Antibody Fv mutations against a DUF5675 domain-containing protein

The target is a DUF5675 domain-containing protein: MSKIILKTIKQPDCTLGVMTIEGSDFRCFTLELPDKGNASNVSCIPAGTYEYFKRVSNVNGNVIELRNVVGRKYVQVHTGNFTSDILGCILVGKTIADINSDGIPDVTSSGNTMKALLPILDDEGTITIERI

The starting Fv, numbered sequentially along each chain: VH: QVQLQESGPGLVKPSQTLSLTCSFSGFSEDDSAYFIGWIRQPSGKGLEWLAHINVLDDKSYNPSLKSRLTISKDTSKNQVSLKITSVTAADTAVYFCAHNPGIQSGYPYWGQGTLVTVSS VL: DIQMTQSTSSLSASVGDRVTITCRASQSVYDRLNWYQQKPGKAVKLLIYYVVNLQSGVPSRFSGSGSGTDYTLTISSLQQEDFATYFCQQDVSPPYTFGQGTKLEIK

All structures and binding effects here are computed predictions rather than measurements.

Problem: In what direction, if any, would heavy-chain G102->N move predicted binding?

Solution: It stays about level, and the starting design remains the template. In CDR-H3, glycine only grazes target S84, D85 and I86, whereas asparagine rests against target V59. Light-chain V92 gains packing with target N100 while light-chain Y50 loses it with target N81, so the changes may cancel.

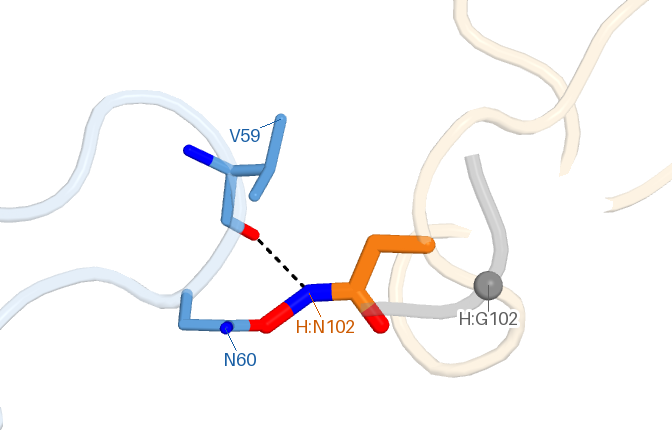
Heavy-chain G102->N is shown near target V59 and N60, with the old residue gray, the new one orange and the target blue. Dashes in these pictures mark polar contacts in a single prediction; the text follows the consensus of the predictions, so the two can differ.

Problem: Does heavy-chain D30->E improve the modelled fit to the target?

Solution: Yes, predicted binding improves, and this candidate becomes the template. Aspartate at this CDR-H1 position has no steady partner. Glutamate forms a salt bridge with target R55, hydrogen-bonds to S57 and Q76, and lies against V59 and Y74. Its extra methylene probably brings the same charge within reach. Light-chain Y30 meanwhile loses contact with target T108.

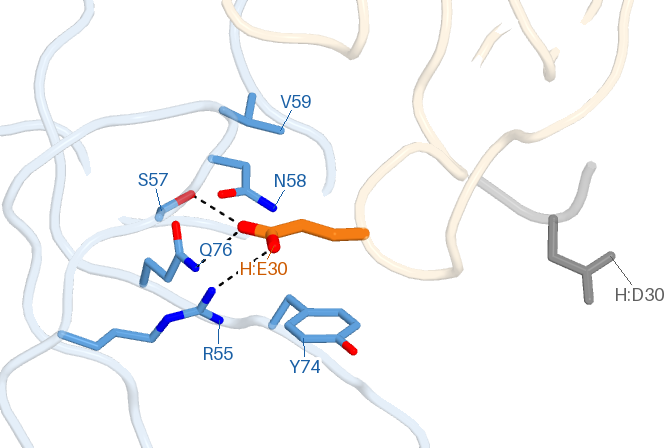
Heavy-chain D30->E is shown with target R55, S57, V59, Y74 and Q76.

Problem: Can you tell how binding shifts, if at all, with heavy-chain L56->W and I103->T?

Solution: It is predicted to shift downward, so the template stands. In CDR-H2, tryptophan meets target N41 and L87 just as leucine does. In CDR-H3, threonine gives up isoleucine's packing against target V59 and only brushes N60 and D85. Heavy-chain E30 also loses its hydrogen bond to target Q76. Either mutation could be responsible.

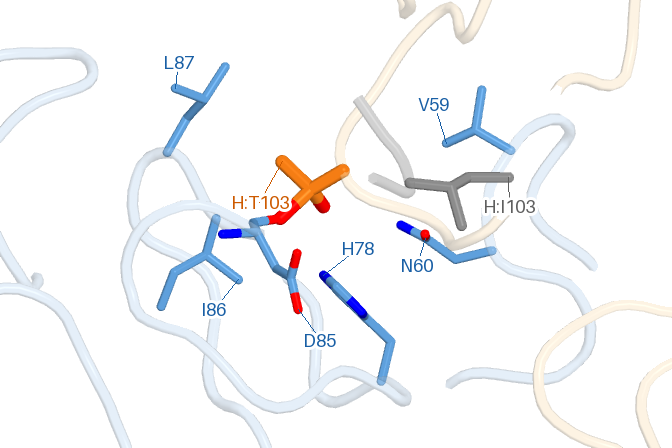
Heavy-chain I103->T is shown with target residues including V59, N60 and D85.

Problem: Which way, if any, would heavy-chain Q104->K move binding?

Solution: Upward in the prediction, and lysine joins the template. Both side chains at this CDR-H3 position lie against target D85, so the contacts alone do not explain the gain. A positive charge near that aspartate may help, although no salt bridge appears.

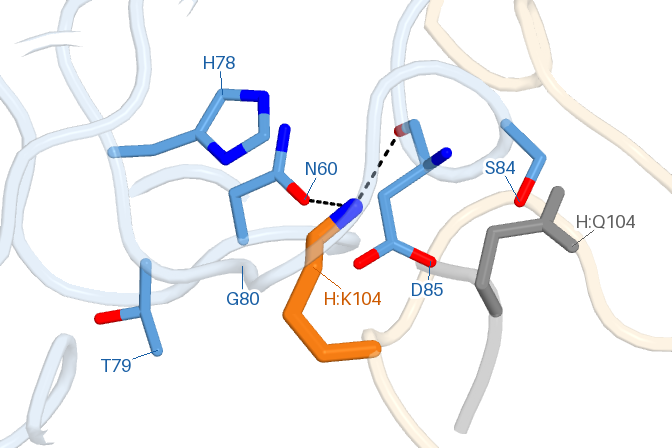
Heavy-chain Q104->K is shown with target N60, H78, T79, G80, S84 and D85.

Problem: Do heavy-chain S32->Q and F35->L improve complementarity at the interface?

Solution: Yes, computed binding improves, and both CDR-H1 mutations carry forward. Serine packs against target L87, while glutamine merely skims N41, K73, Y74 and L87. Leucine loses phenylalanine's faint touch on target S84, and heavy-chain A33 loses contact with target I86. These looser contacts leave the gain unexplained.

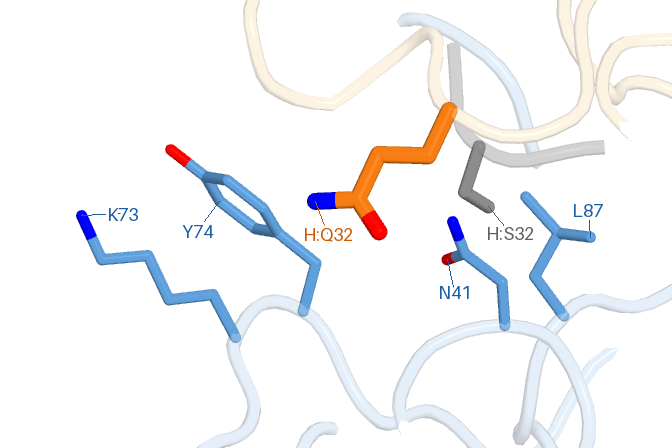
Heavy-chain S32->Q is shown with target N41, K73, Y74 and L87.

Problem: How does binding shift, if at all, with light-chain Y30->G?

Solution: Predicted binding shifts downward, and the template keeps tyrosine. This CDR-L1 residue leans on target I99, whereas glycine makes no lasting contact. The ring probably supplies useful cover for that hydrophobic loop residue.

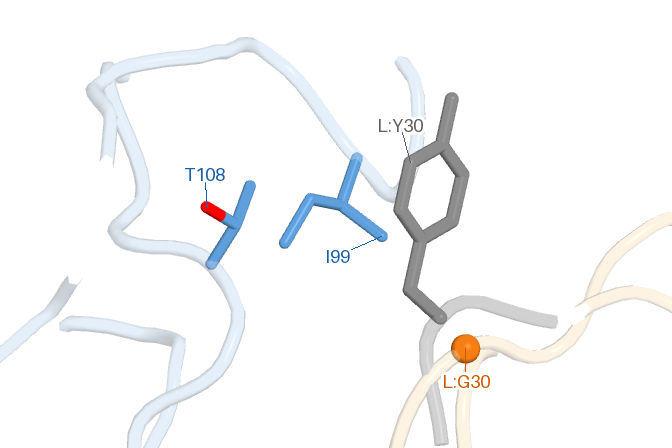
Light-chain Y30->G is shown with target I99 and T108.

Problem: In what direction, if any, would heavy-chain I103->G move binding?

Solution: Upward, as modelled, making this the template. Isoleucine now only grazes target V59 and N60, glycine has no steady partner, and heavy-chain E30 loses its hydrogen bond to target Q76. No new contact explains the gain. Removing a branched side chain may let CDR-H3 settle more comfortably.

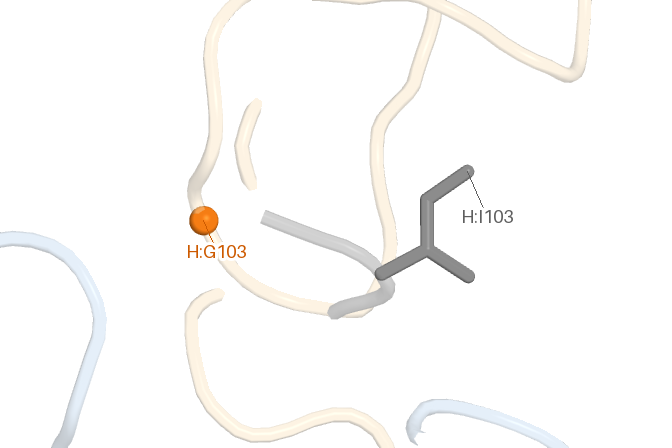
Heavy-chain I103->G is shown with no target residue close enough to draw.

Problem: Do heavy-chain E30->G and D31->I improve the fit to the target?

Solution: No, predicted binding worsens sharply, and both are dropped. Glutamate holds a salt bridge to target R55, hydrogen bonds to S57 and the N58 backbone, and packing against Y74. Glycine keeps only a faint touch on Y74. Isoleucine presses against target V59, which aspartate hardly reaches.

Elsewhere, heavy-chain E29 loses a hydrogen bond to target Y74 and heavy-chain L56 leaves target L87, though light-chain Y50 regains packing with target N81. Stripping position 30 is a plausible cause, but the pair does not isolate it.

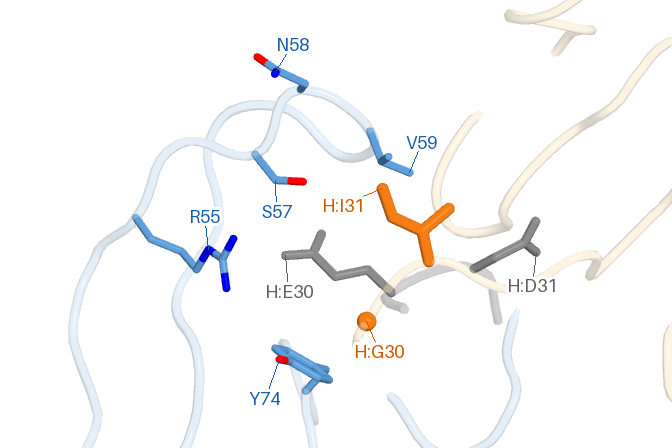
Heavy-chain E30->G and D31->I are shown with target R55, S57, N58, V59 and Y74.

Problem: Can you say how binding shifts, if at all, with heavy-chain N54->H?

Solution: The prediction hardly shifts, so the template stays. Asparagine in CDR-H2 has no stable contact, while histidine packs against target S84 and hydrogen-bonds to its backbone. The heavy-chain G103 backbone gains a hydrogen bond to target T79, and light-chain V92 moves from target N100 to I99. Heavy-chain E29 loses its hydrogen bond to target Y74, perhaps offsetting the gains.

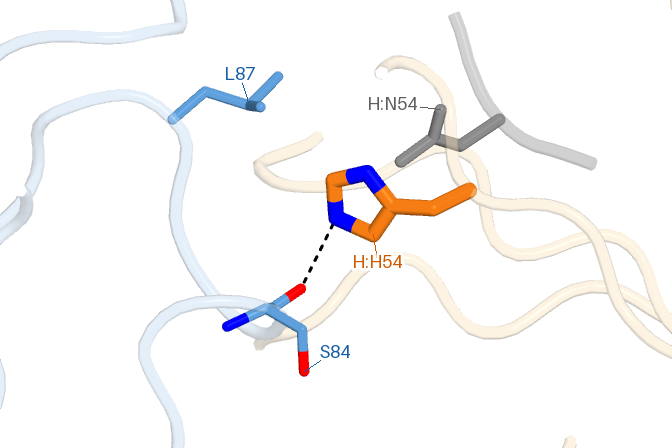
Heavy-chain N54->H is shown with target S84 and L87.

Problem: Which way, if any, would heavy-chain L35->F and N54->H with light-chain V52->D move binding?

Solution: Upward, by prediction, and all three enter the template. None of the outgoing residues has a steady contact. The restored phenylalanine brushes target S84, and histidine again bonds to the backbone of that helical residue. In CDR-L2, aspartate forms a salt bridge with target K115, also in a helix. Heavy-chain A33 gains packing against target D85, I86 and L87. Since histidine alone changes little, the charge pair is a plausible contributor, but the mutations may act together.

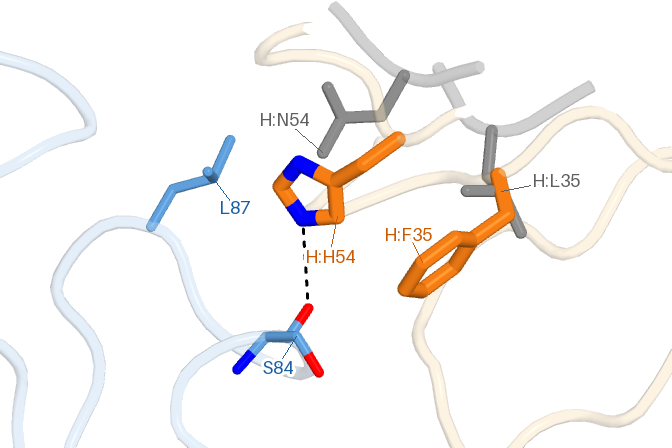
Heavy-chain N54->H and L35->F are shown with target S84 and L87.

Problem: Do heavy-chain E29->M and G103->R improve complementarity with the target?

Solution: No, modelled binding is far worse, and the template holds. Methionine loses glutamate's CDR-H1 packing against target Y74, and neighbouring heavy-chain E30 loses both that tyrosine and its salt bridge to target R55. Glycine skims target D85, and the much larger arginine only skims V59 and D85. Both a loosened CDR-H1 and unproductive bulk in CDR-H3 may contribute.

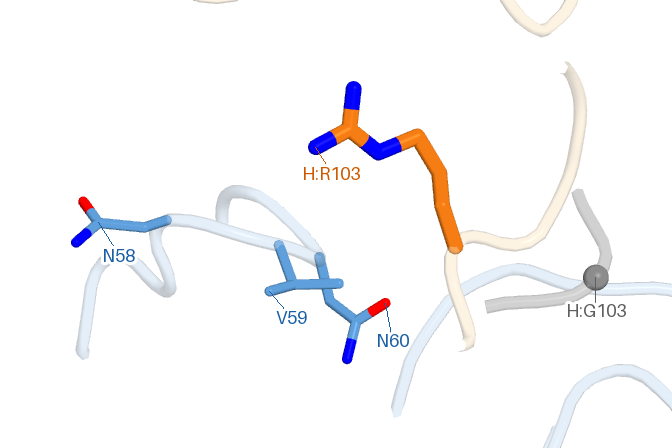
Heavy-chain G103->R is shown with target N58, V59 and N60.

Problem: How does binding shift, if at all, with light-chain V92->Y?

Solution: It shifts steeply downward in the prediction, so valine stays. This CDR-L3 valine rests on target I99. Tyrosine keeps that contact, adds N100 and hydrogen-bonds to the I99 backbone. These additions do not explain the loss, though the ring may be too bulky to fit without strain.

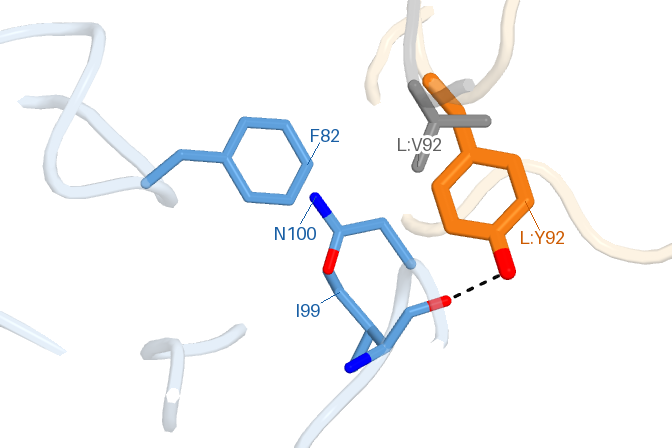
Light-chain V92->Y is shown with target F82, I99 and N100.

Problem: In what direction, if any, would heavy-chain G103->Y move binding?

Solution: Downward, as computed, and the template keeps glycine. Glycine lightly touches target D85, and tyrosine does no more than brush S84 and D85. Glycine also outperforms isoleucine, and the pairs containing threonine or arginine both lose ground, suggesting that this position benefits from small size or backbone freedom.

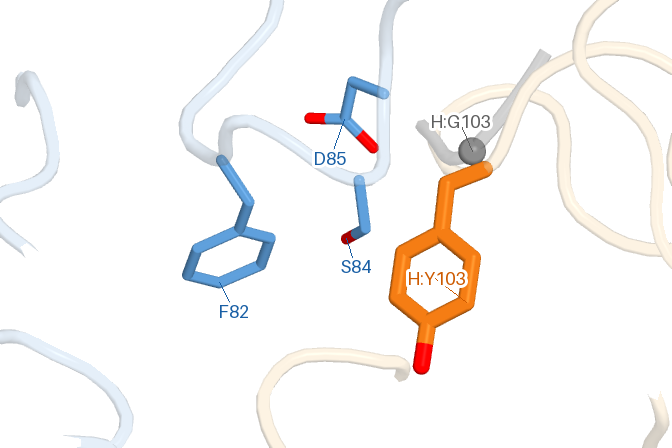
Heavy-chain G103->Y is shown with target F82, S84 and D85.

Problem: Does heavy-chain E29->Y improve the fit at the interface?

Solution: No, predicted binding is about the same, and the template is unchanged. Tyrosine loses glutamate's packing against target Y74, and heavy-chain E30 loses its salt bridge to target R55. New hydrogen bonds may compensate: heavy-chain D31 to the target K73 backbone, the heavy-chain G103 backbone to target N60, and light-chain Y50 to the target G80 backbone.

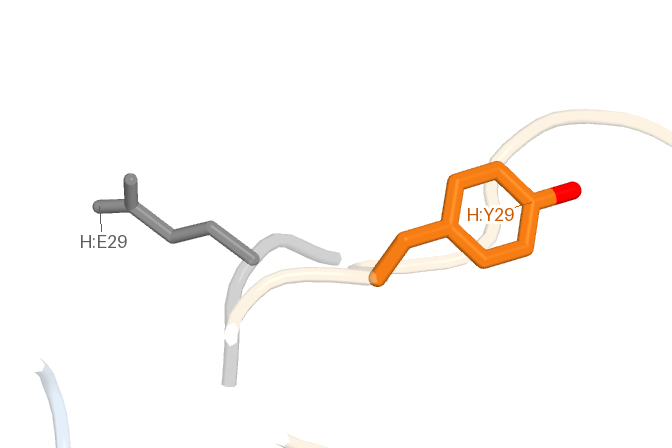
Heavy-chain E29->Y is shown without target residues, none being near enough to draw.

Problem: Can you tell how binding shifts, if at all, with heavy-chain E30->I and K104->W?

Solution: Expected binding shifts upward, and this candidate becomes the template. Isoleucine gives up the salt bridge to target R55 but still lies against Y74. Where lysine packs only against target T79, tryptophan spreads across the loop residues N60, T79 and G80, with hydrogen bonds to N60 and the T79 backbone. Its broad ring may outweigh the lost charge pair, although neither mutation is tested alone.

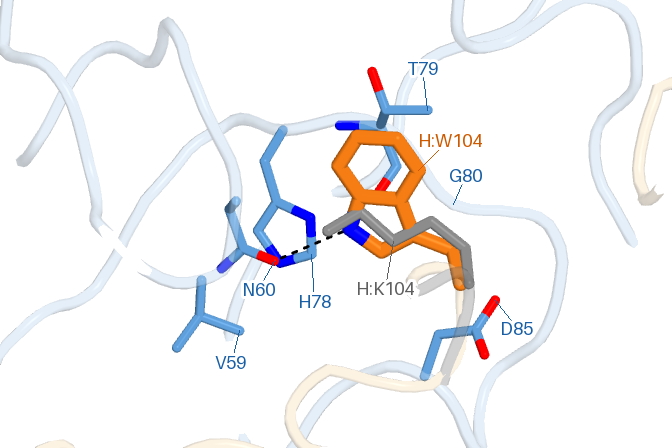
Heavy-chain K104->W is shown with target residues including N60, T79 and G80.

Problem: Which way, if any, would light-chain Y50->V move binding?

Solution: Downward in the prediction, so tyrosine stays. From CDR-L2, it packs against target T79 and N81 and hydrogen-bonds to N81, while the short, nonpolar valine holds neither. Heavy-chain W104 gains contact with target G111 but loses N60 and its hydrogen bond to the T79 backbone. The tyrosine may therefore also help position the tryptophan.

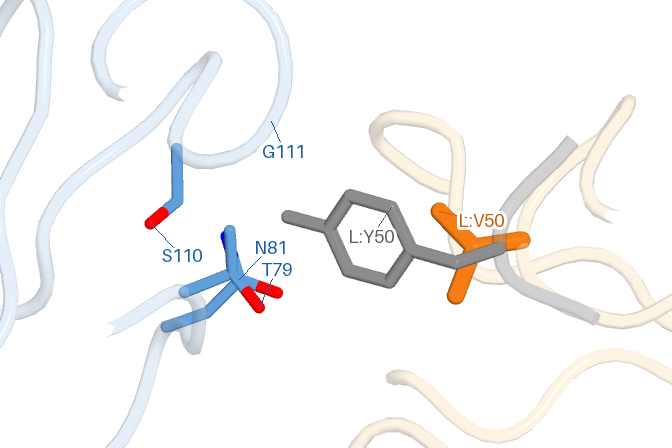
Light-chain Y50->V is shown with target T79, N81, S110 and G111.

The best candidate overall is the template formed by heavy-chain E30->I and K104->W, and it is predicted to bind far better than the start. Its net mutations are heavy-chain D30->I, S32->Q, N54->H, I103->G and Q104->W, plus light-chain V52->D.

Its sequence is: VH: QVQLQESGPGLVKPSQTLSLTCSFSGFSEIDQAYFIGWIRQPSGKGLEWLAHIHVLDDKSYNPSLKSRLTISKDTSKNQVSLKITSVTAADTAVYFCAHNPGGWSGYPYWGQGTLVTVSS VL: DIQMTQSTSSLSASVGDRVTITCRASQSVYDRLNWYQQKPGKAVKLLIYYVDNLQSGVPSRFSGSGSGTDYTLTISSLQQEDFATYFCQQDVSPPYTFGQGTKLEIK

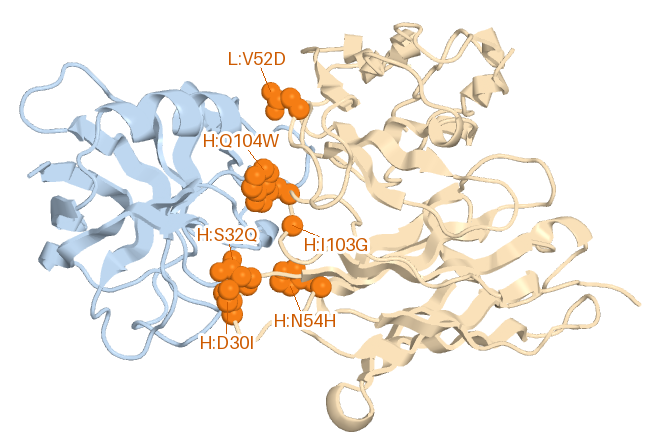
The final complex shows the target in pale blue, the binder in pale orange and the side chains that differ from the start as orange spheres.

For this target, the predictions favor aromatic side chains that both pack and hydrogen-bond around its N60 and T79 to N81 loops, as heavy-chain W104 and light-chain Y50 do. The favored design also pairs charges, with light-chain D52 facing target K115 and light-chain R32 bridging to target D85 while contacting N81 and F82. Nonpolar heavy-chain A33, V55 and L56 gather around target L87, and heavy-chain H54 bonds to the target S84 backbone. Heavy-chain position 30 appears to need a side chain that packs against target Y74, whether charged or not. Target I99 is well served by an aromatic at light-chain 30 and a compact valine at light-chain 92.

The predictions argue against trimming light-chain Y30 or Y50, adding bulk at heavy-chain G103, or placing a large ring at light-chain 92, even when it makes extra contacts.